An aspartate, set on a helix between a methionine and a glutamate, marks the site addressed here on a HotDog ACOT-type domain-containing protein. The binder is a nanobody, followed through a ranked series of variants. All structures and binding outcomes are computer predictions, and none has been measured.

Target sequence: MELDNDLAPGPQGELTLKVLADYQSVNTTGDVFGGWVAMQVDQAGEIMARKIARGRVVTVSIGSMSFMRPVKVGDILSLFTRVTEVGKTSIRVVVEAWVEDKQGSAKLTETSMVFVAIDPQGRTRRIQSAEY

Starting nanobody: DVQLVESGGGLVQPGGSLRLSCAASGFTIRSYYMGWFRQAPGKEREFIGAIFRRVNFTFYAISEKGRFTISRDNSKNTLYLQMNSLRPEDTAVYYCAKIRPGYSPRSGRYAYWGQGTLVTVSS

This is the structural model for those sequences.
Amino acid sequence: MELDNDLAPGPQGELTLKVLADYQSVNTTGDVFGGWVAMQVDQAGEIMARKIARGRVVTVSIGSMSFMRPVKVGDILSLFTRVTEVGKTSIRVVVEAWVEDKQGSAKLTETSMVFVAIDPQGRTRRIQSAEY
Amino acid sequence: DVQLVESGGGLVQPGGSLRLSCAASGFTIRSYYMGWFRQAPGKEREFIGAIFRRVNFTFYAISEKGRFTISRDNSKNTLYLQMNSLRPEDTAVYYCAKIRPGYSPRSGRYAYWGQGTLVTVSS
């Protein structure tokens, strides 16, 4: 009936950022502003990409996001990242955003991001492939 | 020093359009989240929308999504707000902002503000 129970229904990747959705994060109906969530996703992806690049990176693309549920004041947003590709100058990171509620964690959104490694002058630089 | 200078406000008839400009100095706008806010008389400052650093990924919080468009020109270090189909309730002082991580849309916490430009929508 259902998929194989060996598939993990929980987050994939490394917990990279954990933030509280506080009162100022919400619109007038009490729901967390989606732009705020998108900014947290970008920050989490950058943290992982900087780790892989061993230096500065910039976001060059971000995929669409569909939010599976509302986020409320007091919810904790947890962002998990995993690297799916490392090119000569680019890093693809999948970011999963999950929220904690009374019942546990539930997935909010997932997107793919591409970052480019840059030098101190902001120019594109090569990622050393031997570095992992 | 960081400065944000908004311009392009003025009086406009309902249904009209305006393009606001925000000239930034002291930092490169391409490297930061940049946003627009407004404050109508007697109301709290309201988040309009933001554009992501480097990429043309934009979000709009409160305003009619099809009416307002945020863009930037990195060569001029300038942020824009295109406002179409203006209504009297759009009358407000409009602010450009550099937005830092941890930004709060209700309070504007972690945003650096310009001085604002007045938009009046009236027949």
């Amino acid at each position: 009936m259902e998929l194989d129970n060996d598939l993990a229904p929980g987050p994939q990747g490394e917990l990279t950022l954990k933030v509280l959705a506080d009162y100022q994060s919400v619109n007038t109906t009490g729901d967390v502003f989606g732009g705020w969530v998108a900014m947290q996703v970008d920050q989490a992806g950058e943290i992982m990409a900087r780790k892989i690049a061993r230096g500065r990176v910039v976001t060059v693309s971000i995929g669409s996001m569909s939010f599976m549920r509302p986020v409320k004041v007091g919810d904790i947003l947890s962002l998990f990242t995993r690297v799916t590709e490392v090119g000569k100058t680019s890093i693809r990171v999948v970011v999963e955003a999950w929220v904690e509620d009374k019942q546990g964690s539930a997935k909010l959104t997932e997107t793919s991001m591409v970052f480019v490694a840059i030098d101190p002058q902001g120019r594109t630089r090569r990622i050393q492939s031997a570095e992992y | 020093d960081v400065q944000l200078v908004e311009s392009g406000g003025g009086l406009v008839q309902p249904g009209g359009s305006l393009r606001l400009s925000c000239a930034a100095s002291g930092f490169t706008i391409r490297s930061y989240y940049m946003g627009w806010f407004r404050q109508a008389p007697g109301k709290e400052r309201e988040f309009i929308g933001a554009i992501f650093r480097r990429v043309n990924f934009t979000f709009y919080a409160i305003s009619e999504k099809g009416r307002f468009t945020i863009s930037r020109d990195n060569s001029k270090n300038t942020l824009y707000l295109q406002m179409n189909s203006l209504r009297p309730e759009d009358t407000a002082v409009y602010y450009c902002a550099k937005i830092r991580p941890g930004y709060s849309p209700r309070s504007g916490r972690y945003a650096y503000w310009g001085q604002g430009t007045l938009v009046t929508v009236s027949s």

Residues are numbered sequentially along each chain, not by an antibody scheme. Each trial is compared with the working design, the best variant so far.

## Positions 54 and 105

What happens with lysine in place of the binder's Arg54, which lies against target Val58, and aspartate in place of its Pro105, which touches target Gln24, Ser25 and Phe33?

Predicted binding is about the same, so the starting design stays. Neither new residue keeps a steady contact and the pose shifts, with binder Pro101 reaching target Met39 and binder Val55 leaving target Val60. The lost contacts may be minor, or offset by the new one.

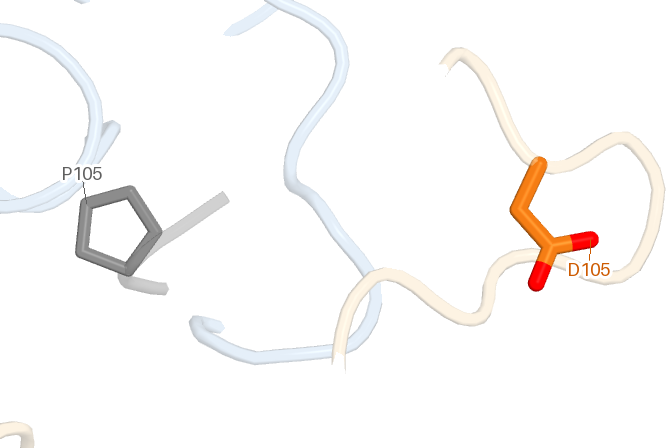
Aspartate in place of Pro105, with the old binder overlaid on the new pose, the old side chain gray and the new orange, and no target residue (blue in other close-ups) near enough to draw. Here and below, any dashes link polar atoms that lie close in one sampled model; a bond that most other predictions lack is treated as absent in the text.

## Position 53

Binder Arg53, in CDR2, forms salt bridges with target Asp42 and Glu46. How does glutamine fare in its place?

It is predicted to impair binding severely and is dropped. No reliable pose emerges. Glutamine is shorter and uncharged, so the likely cost is the pairing with both acids.

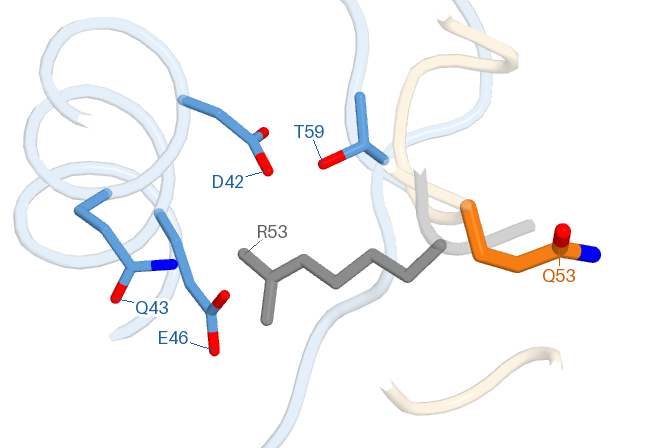
Glutamine in place of Arg53, overlaid on the earlier pose beside target Asp42, Gln43 and Glu46.

## Positions 57 and 58

What follows from tyrosine in place of binder Phe57, which rests on target Ile62 and Met65, plus proline in place of binder Thr58, which has no steady contact?

The predicted effect is negative, and neither is kept. The model cannot place this variant with confidence. A hydroxyl may suit the hydrophobic patch poorly, or proline may distort the backbone, but the two effects cannot be separated.

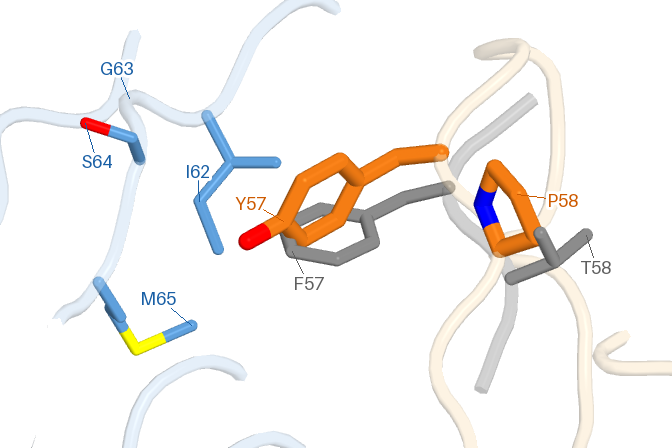
Tyrosine in place of Phe57 and proline in place of Thr58, near target Ile62 through Met65.

## Position 54

What does asparagine do in place of binder Arg54, the neighbor of target Val58?

It is predicted to improve binding and enters the working design. Asn54 still touches Val58. Elsewhere, the backbone of binder Pro101 gains a hydrogen bond to target Gln40, while binder Pro105 leaves target Ser25. An uncharged residue may sit more comfortably beside the hydrophobic valine.

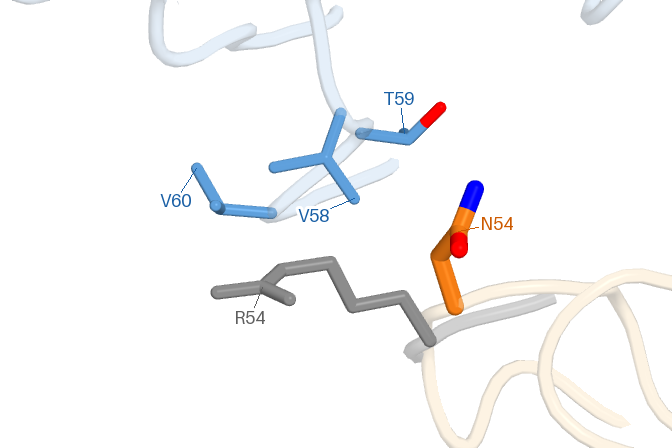
Asparagine in place of Arg54, beside target Val58, Thr59 and Val60.

## Positions 33 and 103

Binder Tyr33, in CDR1, lies against target Met39 and Asp42 and hydrogen-bonds to Asp42 and Gln43. Binder Tyr103, in CDR3, grazes target Trp36. What comes of arginine in place of Tyr33 and glutamine in place of Tyr103?

The pair is computed to be strongly unfavorable and is discarded. No dependable pose is found. Losing the well-connected Tyr33 ring seems the likelier cause, though neither mutation is tested alone.

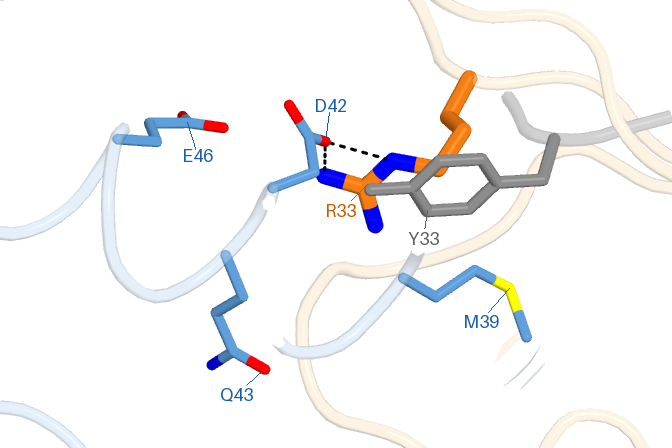
Arginine in place of Tyr33, with target Met39, Asp42, Gln43 and Glu46.

## Positions 53 and 101

Binder Arg53 pairs with the two target acids, while binder Pro101 bonds to target Gln40 and touches Gln43. What about glycine in place of Arg53 with asparagine in place of Pro101?

The predicted effect is sharply negative, and the working design stands. The pose is uncertain. Glycine cannot form salt bridges, which could explain the result without any contribution from Asn101.

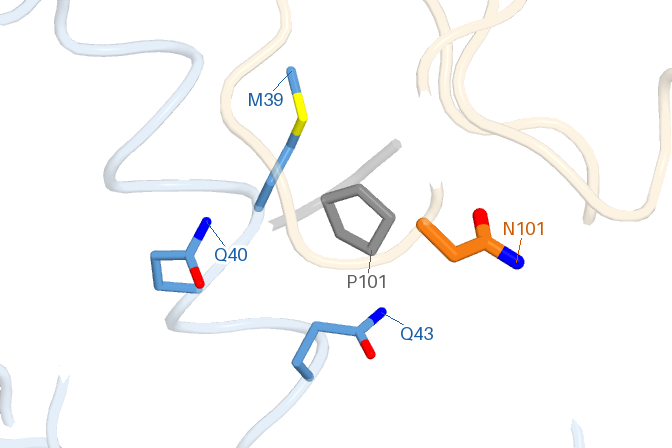
Asparagine in place of Pro101, overlaid on the earlier pose near target Met39, Gln40 and Gln43.

## Position 52

Binder Phe52 nestles among target Ala38, Met39, Asp42 and Ile62. How does valine do in its place?

This mutation is predicted to impair binding greatly and is not kept. Val52 only brushes Asp42 and Ile62, and the pose moves. Valine is hydrophobic too, but probably too small to span the space between helix and strand.

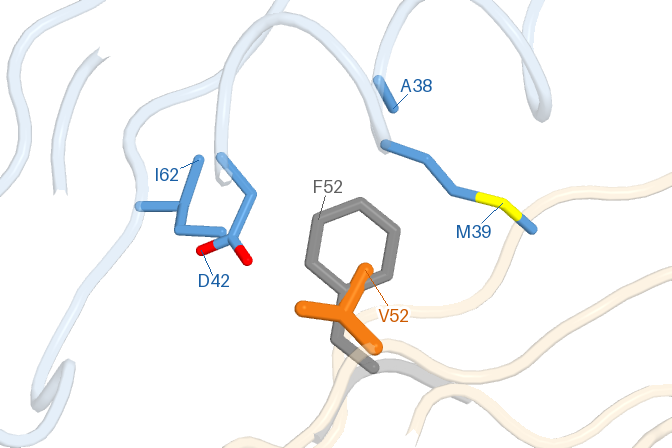
Valine in place of Phe52, among target Ala38, Met39, Asp42 and Ile62.

## Position 106

What is the effect of serine in place of binder Arg106, a CDR3 residue that leans on target Gln24 and Val26?

It is computed to be roughly neutral, so arginine remains. Ser106 hydrogen-bonds to target Ser25, perhaps an even trade for the longer side chain's packing.

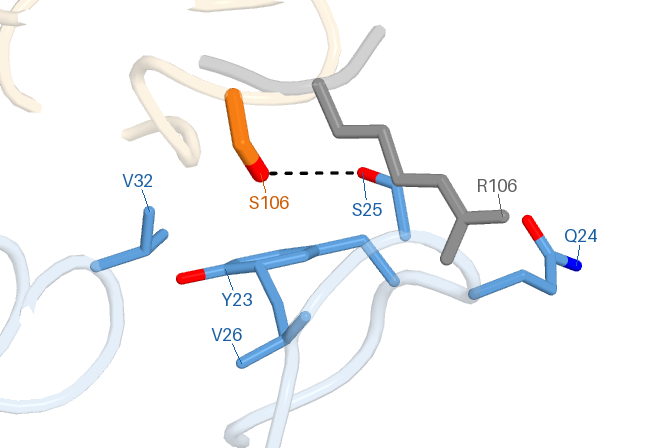
Serine in place of Arg106, near target Tyr23 through Val26.

## Positions 33 and 106

Suppose serine in place of Arg106 comes with histidine in place of Tyr33, the binder ring that engages target Met39, Asp42 and Gln43. What then?

The combination is computed to be unfavorable and is set aside. His33 keeps Met39 and the bond to Asp42 but loses Gln43, and binder Pro101 loses its bond to target Gln40. Ser106 bonds to the target backbone at Gln24 and Ser25. Since serine alone is neutral, histidine's shorter reach is the probable cause.

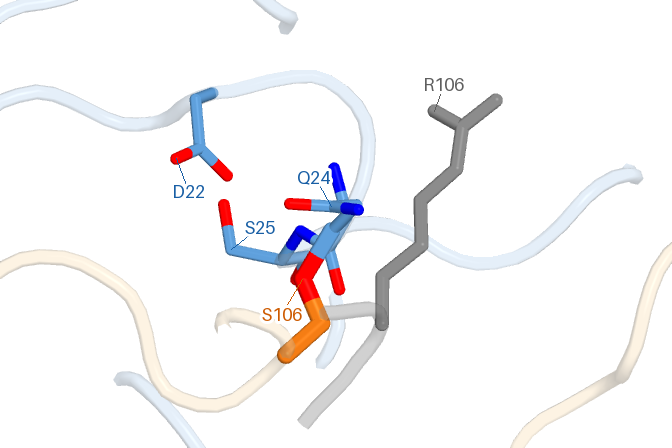
Serine in place of Arg106, with the old binder overlaid on the new pose, near target Asp22, Gln24 and Ser25.

## Positions 52 and 59

Binder Phe52 spans the target's helix and strand, and binder Phe59 covers target Gly35 and Met39. How does the design respond to valine in place of Phe52 and leucine in place of Phe59?

A large negative effect is predicted, and both rings stay. No trustworthy pose results. Val52 alone is already very costly in the model, so leucine's share is unclear.

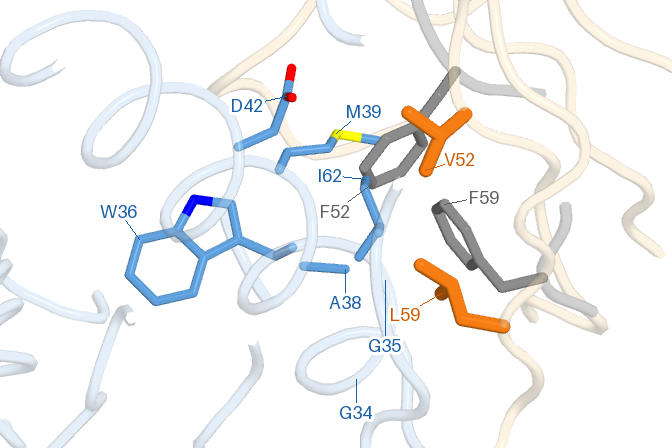
Valine in place of Phe52 and leucine in place of Phe59, with target Gly35, Ala38, Met39, Asp42 and Ile62.

## Position 53 again

What does lysine do in place of binder Arg53, the partner of target Asp42 and Glu46?

Lysine is predicted to impair binding and is passed over. It bridges only to Glu46, and binder Arg106 slips off target Gln24. Keeping the charge appears to soften the loss seen with glutamine, but reaching both acids probably takes arginine's broad guanidinium group.

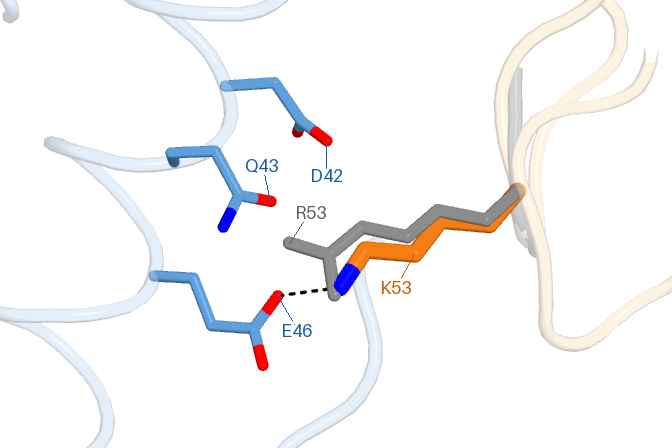
Lysine in place of Arg53, beside target Asp42, Gln43 and Glu46.

## Positions 33 and 103 again

What happens with tryptophan in place of binder Tyr33, which meets target Met39, Asp42 and Gln43, and alanine in place of binder Tyr103, which skims target Trp36?

The pair is computed to be highly unfavorable, and neither carries forward. Trp33 contacts target Ala38, Met39 and Asp42, bonding to Asp42 but not Gln43, while Ala103 has no steady partner. The pose shifts: binder Phe52 and Phe59 both lose Met39, Phe59 gains target Gly34, and binder Arg106 loses target Gln24. The bulkier ring may displace its neighbors, though alanine could also contribute.

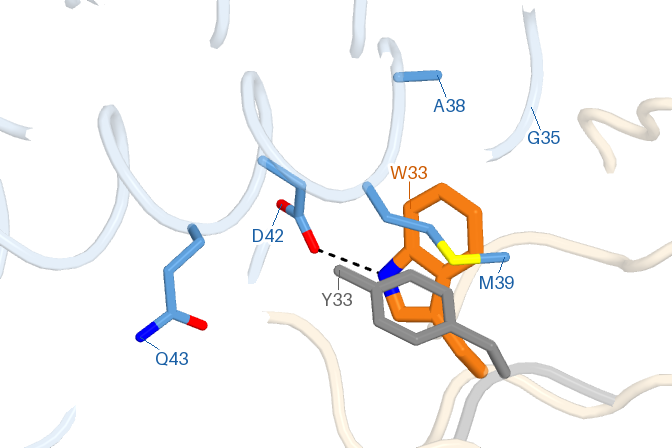
Tryptophan in place of Tyr33, with target Ala38, Met39, Asp42 and Gln43.

## Position 59

How does leucine alone fare in place of binder Phe59, which lies over target Gly35 and Met39?

Its predicted effect is negative, so phenylalanine is retained. Leu59 makes only glancing contact with target Gly34, Gly35 and Ala38. Glycines leave the backbone exposed, and a flat ring likely covers that surface better than a branched chain.

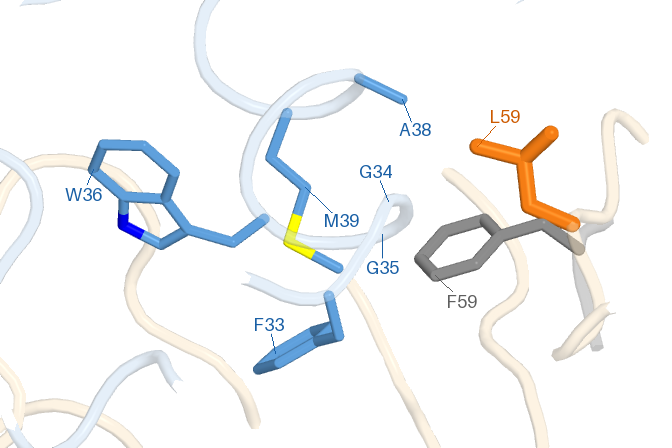
Leucine in place of Phe59, near target Gly34, Gly35, Ala38 and Met39.

## Positions 54 and 106

Binder Asn54 touches target Val58, and binder Arg106 touches target Gln24 and Val26. What results from tyrosine in place of Asn54 with serine in place of Arg106?

Together they are predicted to improve binding, and both join the working design. Tyr54 lies across target Val58 and Thr59, and Ser106 hydrogen-bonds to target Ser25. Because serine alone changes little, the gain probably comes from tyrosine covering more of the strand.

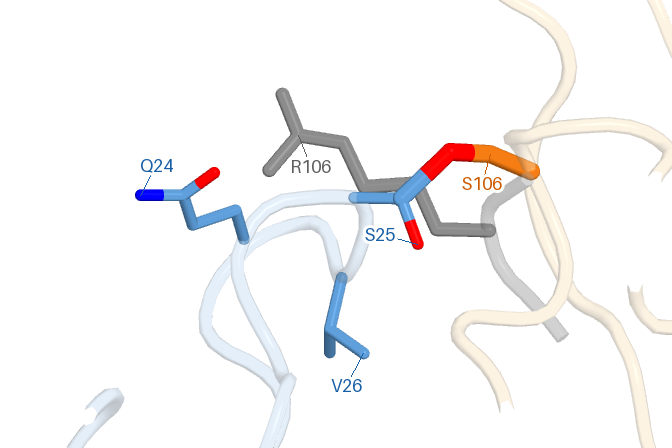
Serine in place of Arg106, beside target Gln24, Ser25 and Val26.

## Position 101

Binder Pro101 rests on target Gln43, and its backbone bonds to target Gln40. What does histidine do in its place?

The mutation is computed to be unfavorable and is left out. His101 touches and hydrogen-bonds to Gln43, but the Gln40 bond disappears, as does the contact of binder Phe47 with target Val32. Proline's rigidity may hold CDR3 in a useful shape.

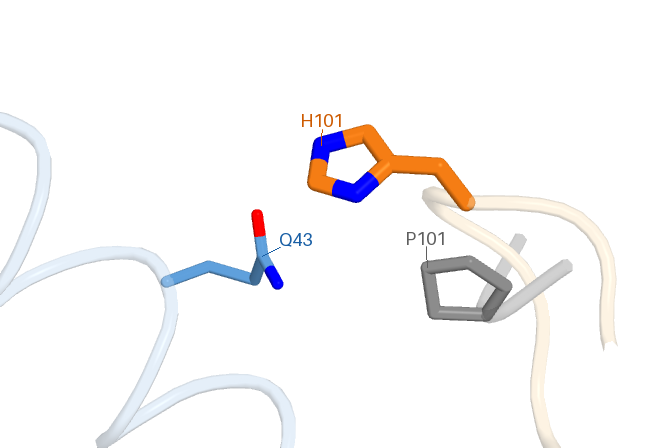
Histidine in place of Pro101, with the old binder overlaid on the new pose, beside target Gln43.

## The resulting design

The best design has tyrosine in place of Arg54 and serine in place of Arg106. Its predicted binding is far better than the starting design's, and its interface is modelled with moderate confidence.

Final sequence: DVQLVESGGGLVQPGGSLRLSCAASGFTIRSYYMGWFRQAPGKEREFIGAIFRYVNFTFYAISEKGRFTISRDNSKNTLYLQMNSLRPEDTAVYYCAKIRPGYSPSSGRYAYWGQGTLVTVSS

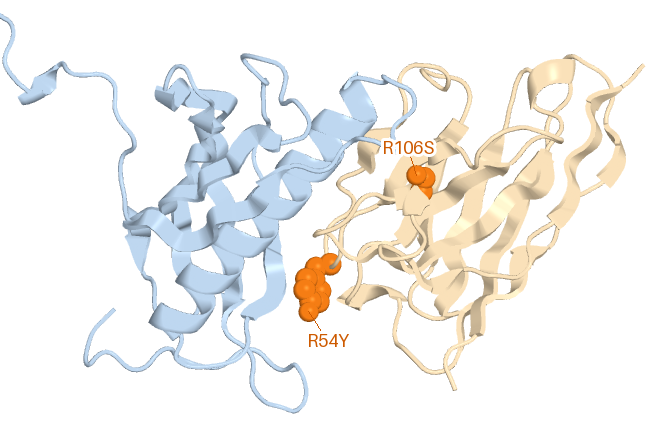
The whole final complex, with the target pale blue, the binder pale orange and the changed side chains, Tyr54 and Ser106, as orange spheres.

## What does this target want from a binder?

The predictions favor a binder that surrounds target Asp42 and Met39. Arginine at binder position 53 pairs with both Asp42 and Glu46, tyrosine at 33 combines packing with hydrogen bonds, and phenylalanines at 52 and 59 cover the helix. They also favor proline at 101 and an uncharged residue at 54, with tyrosine the best of those tried. Position 106 accepts arginine or serine.

The changes to avoid, by these predictions, are shrinking the rings at 52 and 59 and replacing Arg53, even with lysine. Replacing Tyr33, or altering Phe57 and Thr58 together, also looks unfavorable, though that evidence comes only from paired mutations.